The target is a bacterial CinA C-terminal domain-containing protein. The site is a patch of helices and adjoining loops, which a 77-residue minibinder meets with its second and third helices.

Target sequence: MDALHTIARNLTKKRQTVSCAESCTGGMLAAAFTSVAGSSQWFDQSFVTYSNKAKEDRLGVLPETLLEHGAVSRQTVYEMARGAKAVAQADYAVGISGIAGPGGGSESKPVGTVWFGFAFPGGSCEAMRRFDGNRESVRAQAVAFALERLAGLIENGGDAV

Starting binder sequence: SRLARLGARVRRAGLRLALRASDSPSDLSTALFLLGVAAYYFERGDMRKARTWMRRFLAMVPFMRRKARRRARERAQ

In silico complex, binder last:
């Protein structure tokens, strides 16, 4: 069973919901969710917050977080995920911010760097990956990673420990 | 500053309200995030944004109360 169908089955059974906040993936994670028939039972809205202003205005990401750590950072995706969960009143939420390329990288955050935030009933966690490949491939890998990690969290009942 | 002190008082009052409304660490955490954003803008004098985020925080209170009452009934069965 792939991650997406695992997510759909468990959220439907538990009567729980998910949302997400996407930057570099541009809505591709939401598109994955809505590709499942019946997804309206567990997915009602999400946020494509491509600019820093959108992250602030829509999700409550603090201006100081963006100034100090940048949009592609553990602290930013933590706030993106918490904001998406809060504003959507969802049980789970994923925040994704990264550098899909071909430009926009730096020595400390090279092209392919993607941060993920996960907010769930038991707490939150963050992850970082550096994906190889072109812009399309980096974005696709980011969505796949988010789905796999989210499926695992949901299967574990959103356990904080 | 005076706004920072008032912001701290707003945070404490909001915390007490959220604690009375919720029996869930997850729901409480969500409410406190919203309250924190509201207080952030209040302390900096951005009353429009402070009001927006305060409204979102306050909308969580009845939601949390309904869920807490439902869970209490389920435990009493």
């Amino acid at each position: 069973m792939d991650a997406l169908h695992t997510i759909a089955r468990n959220l439907t059974k538990k009567r729980q919901t998910v949302s997400c906040a996407e930057s570099c993936t541009g809505g591709m994670l939401a598109a994955a969710f809505t590709s499942v028939a019946g997804s309206s039972q567990w997915f009602d809205q999400s946020f494509v917050t491509y600019s820093n202003k959108a992250k602030e205005d829509r999700l409550g990401v603090l201006p100081e977080t963006l100034l100090e750590h940048g949009a592609v950072s553990r602290q930013t995706v933590y706030e993106m995920a918490r904001g998406a969960k809060a504003v959507a009143q969802a049980d789970y939420a994923v925040g994704i911010s990264g550098i899909a390329g071909p430009g926009g990288g730096s020595e400390s955050k090279p092209v392919g760097t993607v941060w993920f935030g996960f907010a769930f009933p038991g707490g939150s966690c963050e992850a970082m990956r550096r994906f190889d490949g072109n812009r399309e491939s980096v974005r696709a890998q980011a969505v796949a990673f988010a789905l796999e990690r989210l499926a695992g969290l949901i299967e574990n009942g959103g356990d904080a420990v | 500053s005076r706004l920072a002190r008032l912001g701290a008082r707003v945070r404490r009052a909001g915390l007490r309200l959220a604690l009375r409304a919720s029996d869930s660490p997850s729901d409480l955490s969500t409410a406190l995030f919203l309250l924190g954003v509201a207080a952030y803008y209040f302390e900096r004098g951005d009353m429009r944004k402070a009001r927006t985020w305060m409204r979102r925080f306050l909308a969580m209170v009845p939601f949390m109360r309904r869920k807490a009452r439902r869970r209490a009934r389920e435990r009493a069965q």

Every structure and outcome here is computed rather than measured. Each trial edits the current lead, meaning the best binder so far, and is compared with it.

Problem: In what direction, if any, would Lys67Arg move predicted binding?

Solution: Neither way, so the starting design remains the current lead. The lysine, on helix 3, has no steady partner, while arginine forms a salt bridge with target Asp91. Exposed charge pairs compete with water, which may explain the lack of benefit.

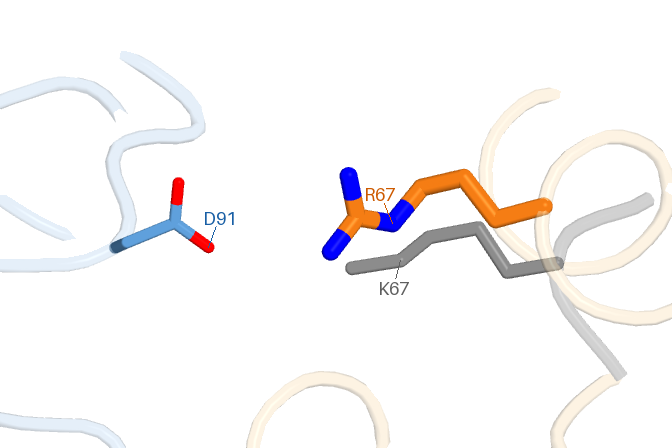
Lys67Arg beside target Asp91, with the old side chain gray, the new one orange and the target's residues blue. The close-ups each come from a single predicted structure, whose polar contacts are dashed; the text follows the consensus of the predictions, so the two can differ.

Problem: Could Met60Gln boost the binder's affinity for the target?

Solution: Yes, predicted binding improves, and the edit is carried forward. On helix 3, methionine rests against target Gln89. Glutamine instead lies against target Ala86 and hydrogen-bonds to its backbone. An amide can satisfy an exposed backbone group, a plausible advantage over methionine in this design.

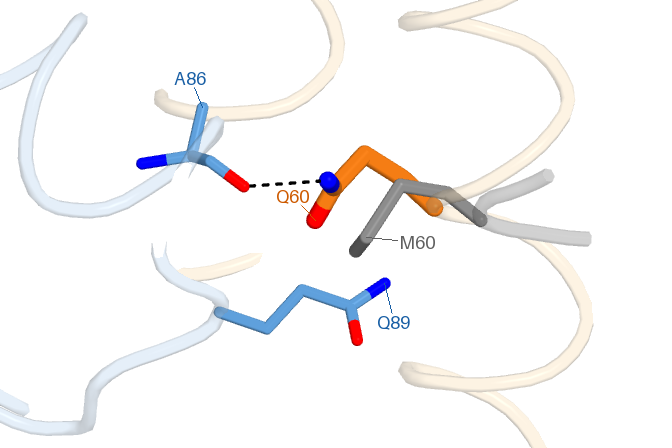
Met60Gln with target Ala86 and Gln89.

Problem: Does Tyr41Ile + Arg56Tyr + Phe63Leu raise binding?

Solution: It doesn't; predicted binding falls sharply, and the edits are dropped. Binder position 41, on helix 2, loses touch with target Pro63. On helix 3, position 56 trades a hydrogen bond to the backbone of target Asp57 for contact with target Val87, while Leu63 still meets target Gln89. The lost contacts may matter, but no single edit can be blamed.

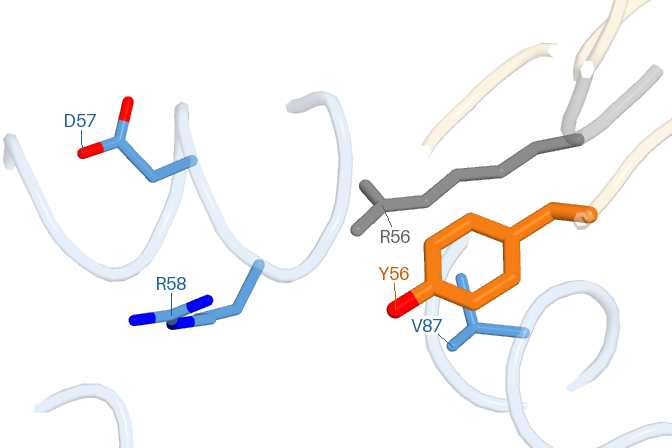
Arg56Tyr with target Asp57, Arg58 and Val87.

Problem: With Gln60 in the binder, is the Lys67Arg variant worth synthesizing for tighter binding?

Solution: Probably not; predicted binding is unchanged, and lysine stays. Either side chain now pairs with target Asp91 and sits near the positive target Lys85, so the attraction and repulsion look much alike.

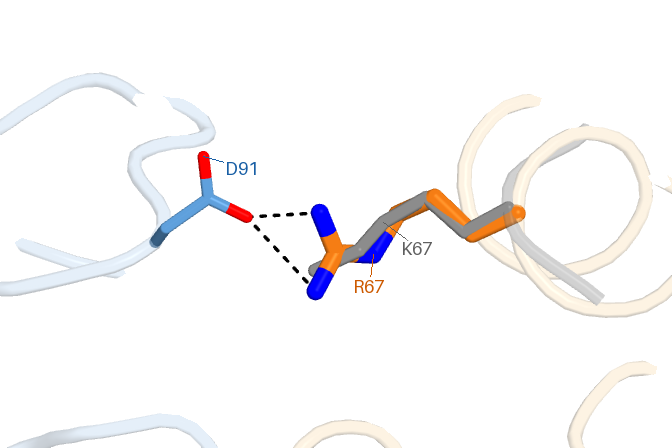
Lys67Arg next to target Asp91.

Problem: Which way, if any, would Phe63Thr move binding?

Solution: Modelled binding stays put, as does the current lead. The binder's ring lies against target Gln89, whereas threonine hydrogen-bonds to it, and several polar contacts on helix 2 rearrange. Glutamine offers both a surface to lean on and an amide, so it may suit either partner.

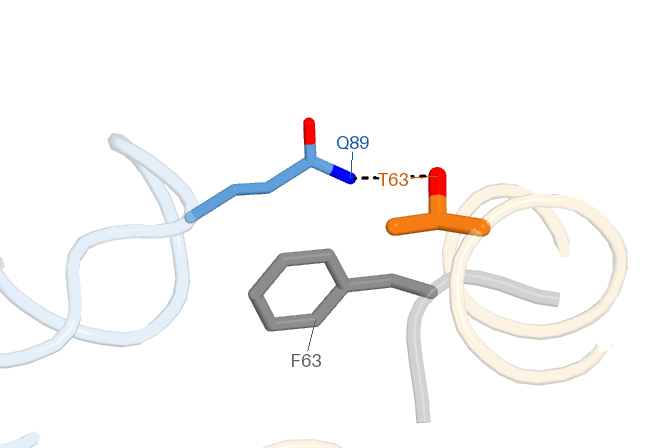
Phe63Thr beside target Gln89.

Problem: Could Phe33Thr strengthen the binder's hold?

Solution: No, binding is expected to stay level, and the edit is set aside. On helix 2, Phe33 covers target Gly60, Glu79, Arg82 and Gly83. Threonine touches target Arg82 and Ala86 and hydrogen-bonds to that arginine, perhaps making up for the lost ring.

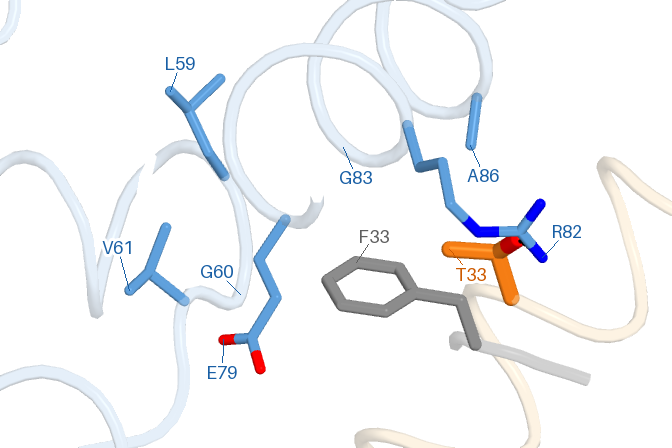
Phe33Thr among target Gly60, Glu79, Arg82, Gly83 and Ala86.

Problem: Does Phe33Arg + Val37Arg + Phe63Leu raise binding?

Solution: It doesn't; computed binding is far weaker, and the current lead stands. On helix 2, Arg33 and Arg37 hydrogen-bond to the target backbone at Glu79 and Gly60, respectively, and binder Leu63 keeps contact with target Gln89. However, Arg33 puts a positive charge beside target Arg82, where a neutral ring had been. Repulsion could contribute, though this trial cannot separate the edits.

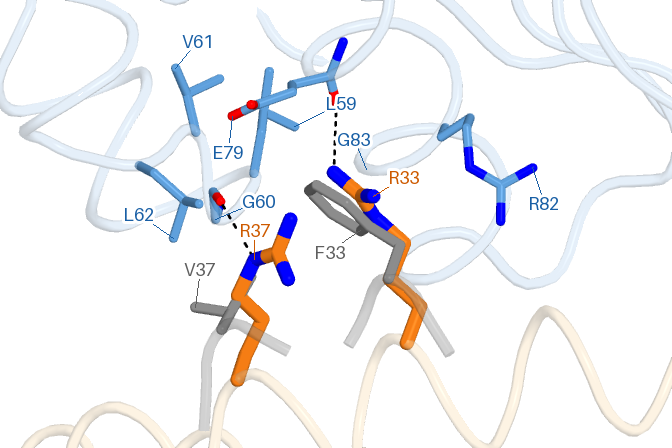
Phe33Arg + Val37Arg with target Gly60, Leu62, Glu79 and Arg82.

Problem: Is Ser26Ala + Leu34Val + Lys67Arg worth making if the goal is tighter binding?

Solution: Probably not; the prediction hardly moves, and none is kept. On helix 2, Ala26 still touches target Pro121 but lacks serine's hydrogen bonds to target Arg82 and Phe120. The binder's shorter Val34 only grazes target Ala86, and its Arg67 preserves the bridge to target Asp91. The contacts do not explain why these losses cost so little.

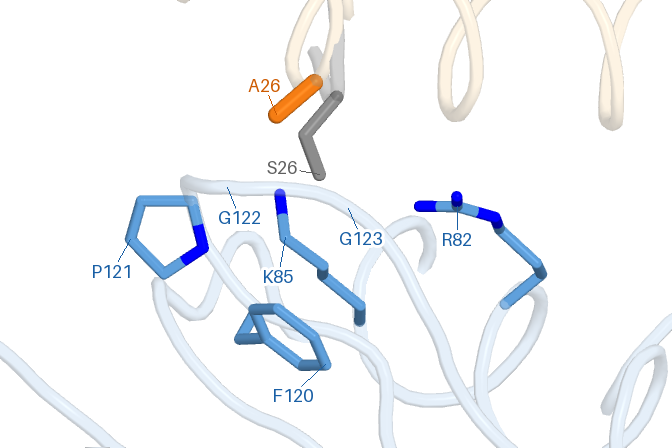
Ser26Ala with target Arg82, Lys85, Phe120 and Pro121.

Problem: In what direction, if any, would Ser26Ala alone move binding?

Solution: Predicted binding holds steady, so serine stays. Its hydrogen bonds again disappear, along with some neighbouring contacts, but binder Ser29 picks up bonds to target Arg82. Nearby polar groups may be able to stand in for one another here.

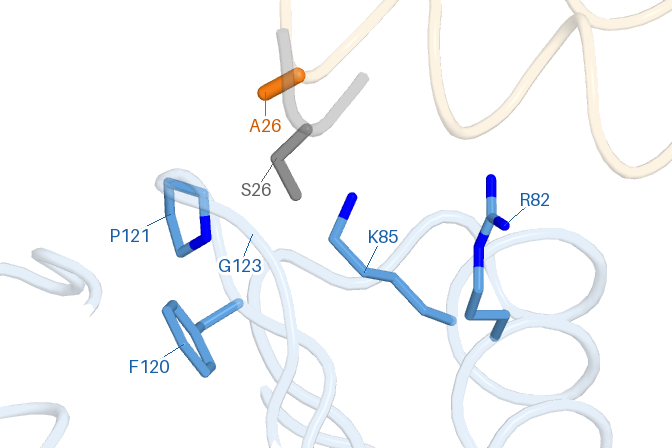
Ser26Ala near target Arg82, Phe120 and Pro121.

Problem: Could Val37Arg by itself boost affinity?

Solution: No, modelled affinity stays level, and valine is retained. Arginine keeps valine's contacts with target Gly60 and Leu62, probably through its hydrocarbon stem, and adds a hydrogen bond to that glycine's backbone. This suggests that the earlier three-edit loss involved Phe33Arg, Phe63Leu or an interaction among the edits.

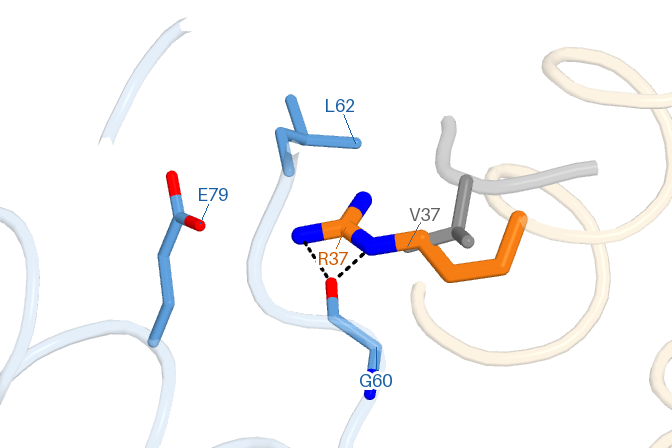
Val37Arg with target Gly60, Leu62 and Glu79.

Problem: Does Ser26Val + Phe33Arg + Phe63Leu increase binding?

Solution: It doesn't; predicted binding drops steeply, and the edits are discarded. Binder Val26 loses serine's hydrogen bonds and just brushes target Pro121, while Leu63 stays against target Gln89. Binder Arg33 forms a salt bridge with target Glu79 but no longer covers target Gly60, Arg82 or Gly83. Helix 2 also loses contact with target Leu62 and Pro63. Poorer packing may outweigh the new charge pair, although the edits' shares are unknown.

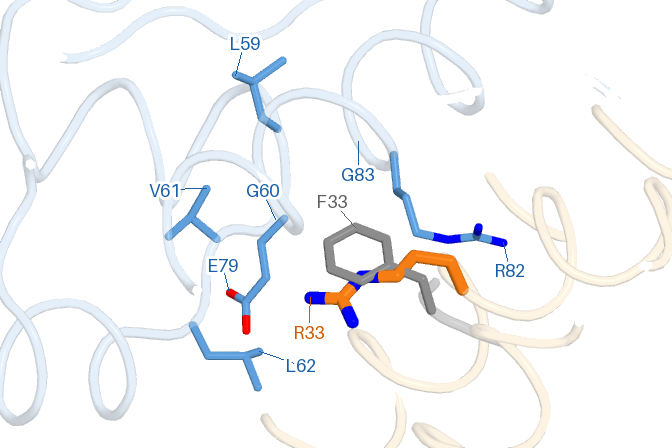
Phe33Arg among target Gly60, Glu79, Arg82 and Gly83.

Problem: Is the Thr30Ser variant worth synthesizing for a tighter hold?

Solution: Yes, likely so; predicted binding improves, and Ser30 joins the current lead. This helix 2 residue stays against target Ala86, but its hydrogen bond moves from target Arg82 to Lys85. Binder Ser26 also switches to that lysine, while binder Asp27 loses its salt bridge to it. Shedding threonine's methyl group may let the hydroxyl find a better angle.

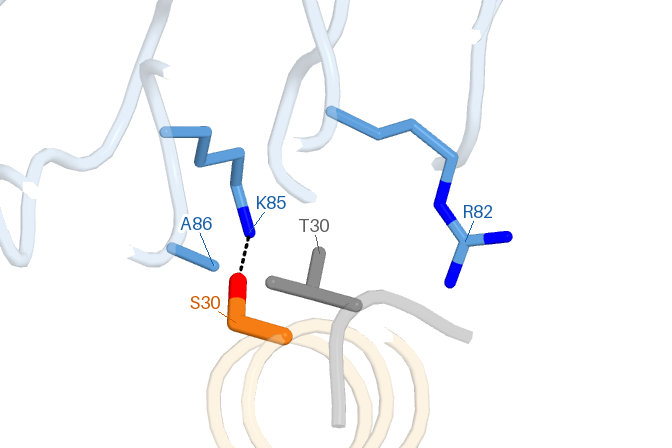
Thr30Ser with target Arg82, Lys85 and Ala86.

Problem: Which way, if any, would Phe33Trp shift binding?

Solution: Neither way in the prediction, so phenylalanine stays. In the current lead its ring touches target Arg82 and Gly83. Tryptophan also reaches target Gly60, Glu79 and Ala86 and hydrogen-bonds to the backbone of target Leu59, while binder Lys67 loses its salt bridge. There appears to be room for a larger ring but no net reward.

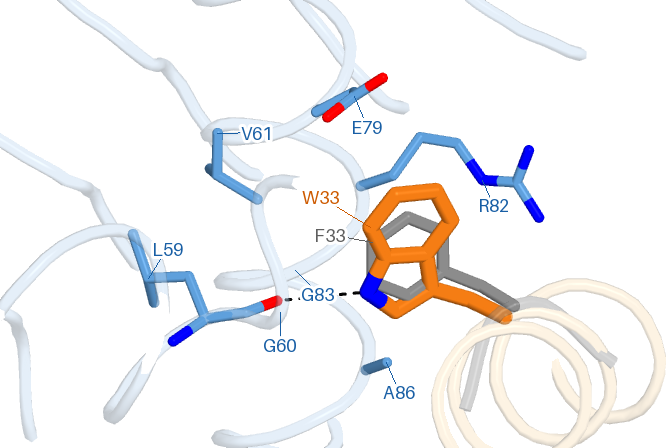
Phe33Trp among target Leu59, Gly60, Glu79, Arg82, Gly83 and Ala86.

Problem: Could Ser29Ala + Phe42Val + Lys67Arg boost affinity?

Solution: Yes, computed affinity rises, and all three are carried forward. On helix 2, Ala29 gives up serine's hydrogen bonds to target Arg82 and scarcely reaches it, and position 42 has no steady target contact before or after. Binder Arg67 keeps the bridge to target Asp91. These contacts do not explain the gain. Alanine's preference for helices might help, but no edit can take the credit alone.

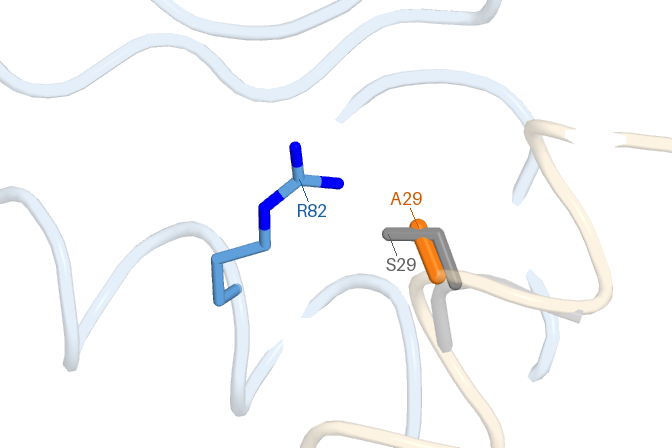
Ser29Ala beside target Arg82.

Problem: Does Leu34Met + Val37Ser + Phe63Tyr raise binding?

Solution: It doesn't; binding is predicted to be much weaker, and the current lead is unchanged. Binder Met34 touches target Val87 as well as Ala86, and Tyr63 adds a hydrogen bond to the backbone of target Gln89. The binder's small, polar Ser37, however, nearly loses contact with target Gly60. Uncovering that loop may be costly, though the other edits could also be responsible.

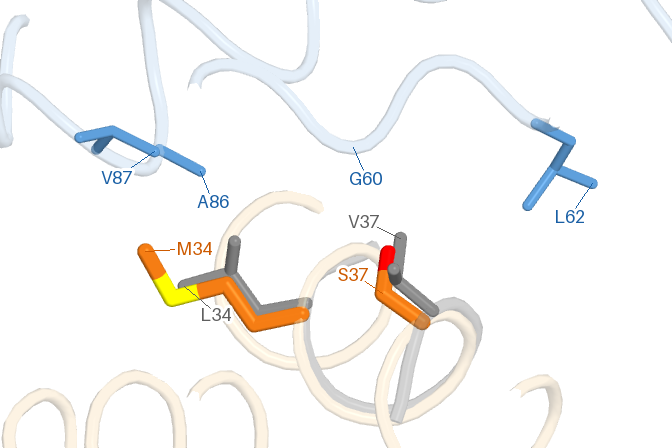
Leu34Met + Val37Ser with target Gly60, Leu62, Ala86 and Val87.

Problem: Is Arg44Lys worth making to tighten binding?

Solution: Probably not; modelled binding looks the same, and arginine stays. Both residues form a salt bridge from helix 2 to target Glu64, suggesting that either positive side chain serves.

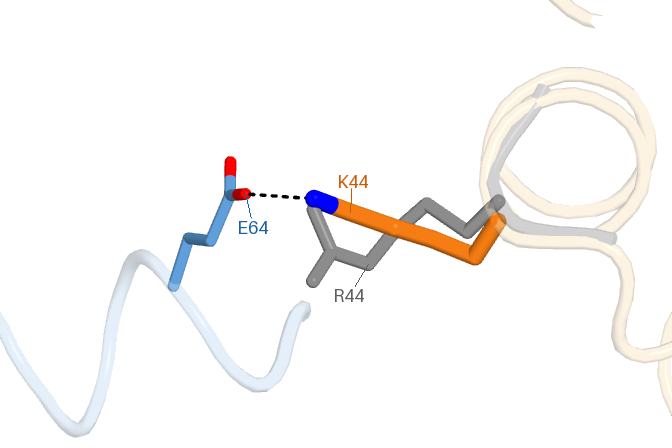
Arg44Lys beside target Glu64.

Problem: In what direction, if any, would Arg70Asp move binding?

Solution: Predicted binding stays put, and the edit is not kept. On helix 3, Arg70 sits near the like-charged target Arg15. Aspartate removes that pairing but finds no steady partner. The repulsion may already be weak, screened by water.

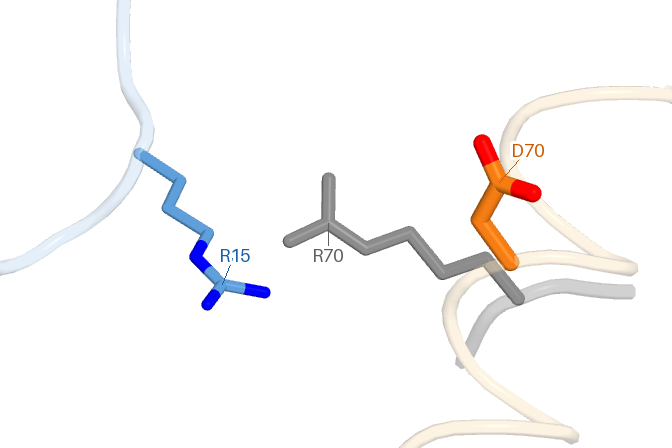
Arg70Asp near target Arg15.

Problem: Could Gln60Met, which restores the starting residue, boost affinity?

Solution: No, affinity is expected to stay level, so glutamine remains. Methionine gives up the hydrogen bond to the backbone of target Ala86 and returns to target Gln89. Glutamine's earlier advantage thus seems to depend on the rest of the binder.

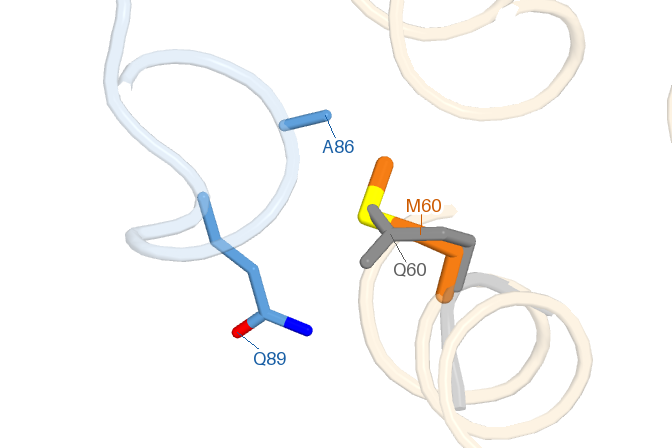
Gln60Met with target Ala86 and Gln89.

Problem: Does Val37Arg raise binding when made in the current lead?

Solution: It doesn't; predicted binding is flat, and valine stays. Arginine keeps contact with target Gly60, hydrogen-bonds to its backbone and reaches target Leu62. The cost of restraining a long, flexible side chain may cancel those additions.

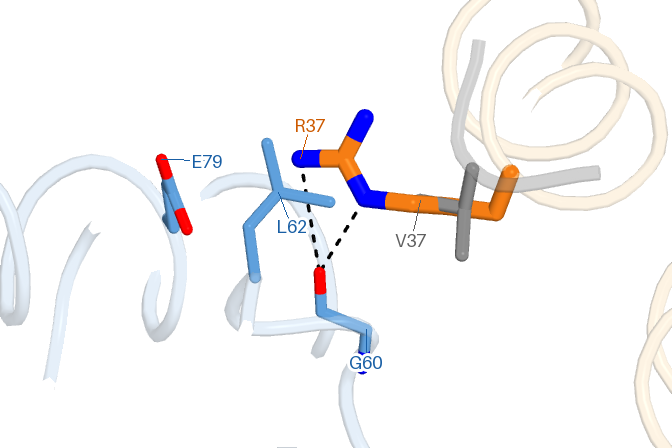
Val37Arg near target Gly60, Leu62 and Glu79.

The best design overall carries Ser29Ala + Thr30Ser + Phe42Val + Met60Gln + Lys67Arg. It ranks far above the start in predicted binding, and its interface is modelled with confidence.

Final binder sequence: SRLARLGARVRRAGLRLALRASDSPSDLASALFLLGVAAYYVERGDMRKARTWMRRFLAQVPFMRRRARRRARERAQ

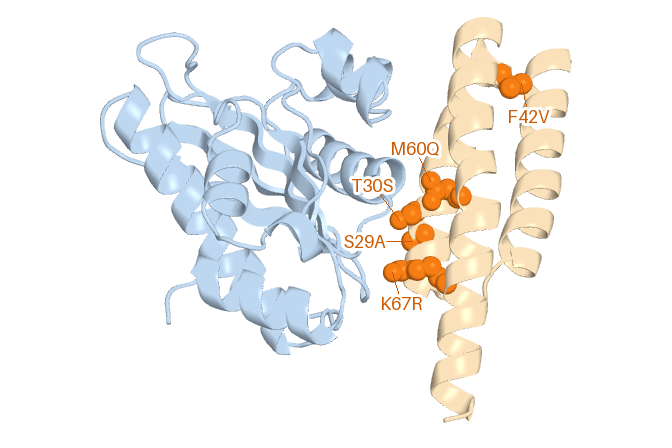
The whole final complex, with the target pale blue, the binder pale orange and the side chains that differ from the start as orange spheres.

On binder helix 2, the predictions favor serine over threonine at position 30, where it joins Ser26 in hydrogen-bonding to target Lys85. Alanine is acceptable at binder positions 26 and 29. Further along, the binder's Phe33, Leu34, Val37 and Tyr40 form a largely nonpolar face over the target's Gly60 loop and the helix bearing Gly83 and Ala86. Binder position 33 also accepts threonine or tryptophan, and 37 accepts arginine. Either arginine or lysine at 44 serves target Glu64.

On helix 3, the favored design lays Trp53 over target Arg58, Leu59 and Gly60, although this residue, like binder Tyr40, is never varied. Binder Arg56 and Gln60 hydrogen-bond to the target backbone, with methionine doing about as well at 60 in the final setting. Phenylalanine or threonine at binder position 63 suits target Gln89, and a positive residue at 67 meets target Asp91.

The predictions argue against combining Phe63Leu with the sets containing Phe33Arg or Tyr41Ile + Arg56Tyr, and against Leu34Met + Val37Ser + Phe63Tyr, without isolating a culprit in any of them. They favor keeping the nonpolar face well packed, since an extra hydrogen bond or salt bridge often leaves modelled binding unchanged.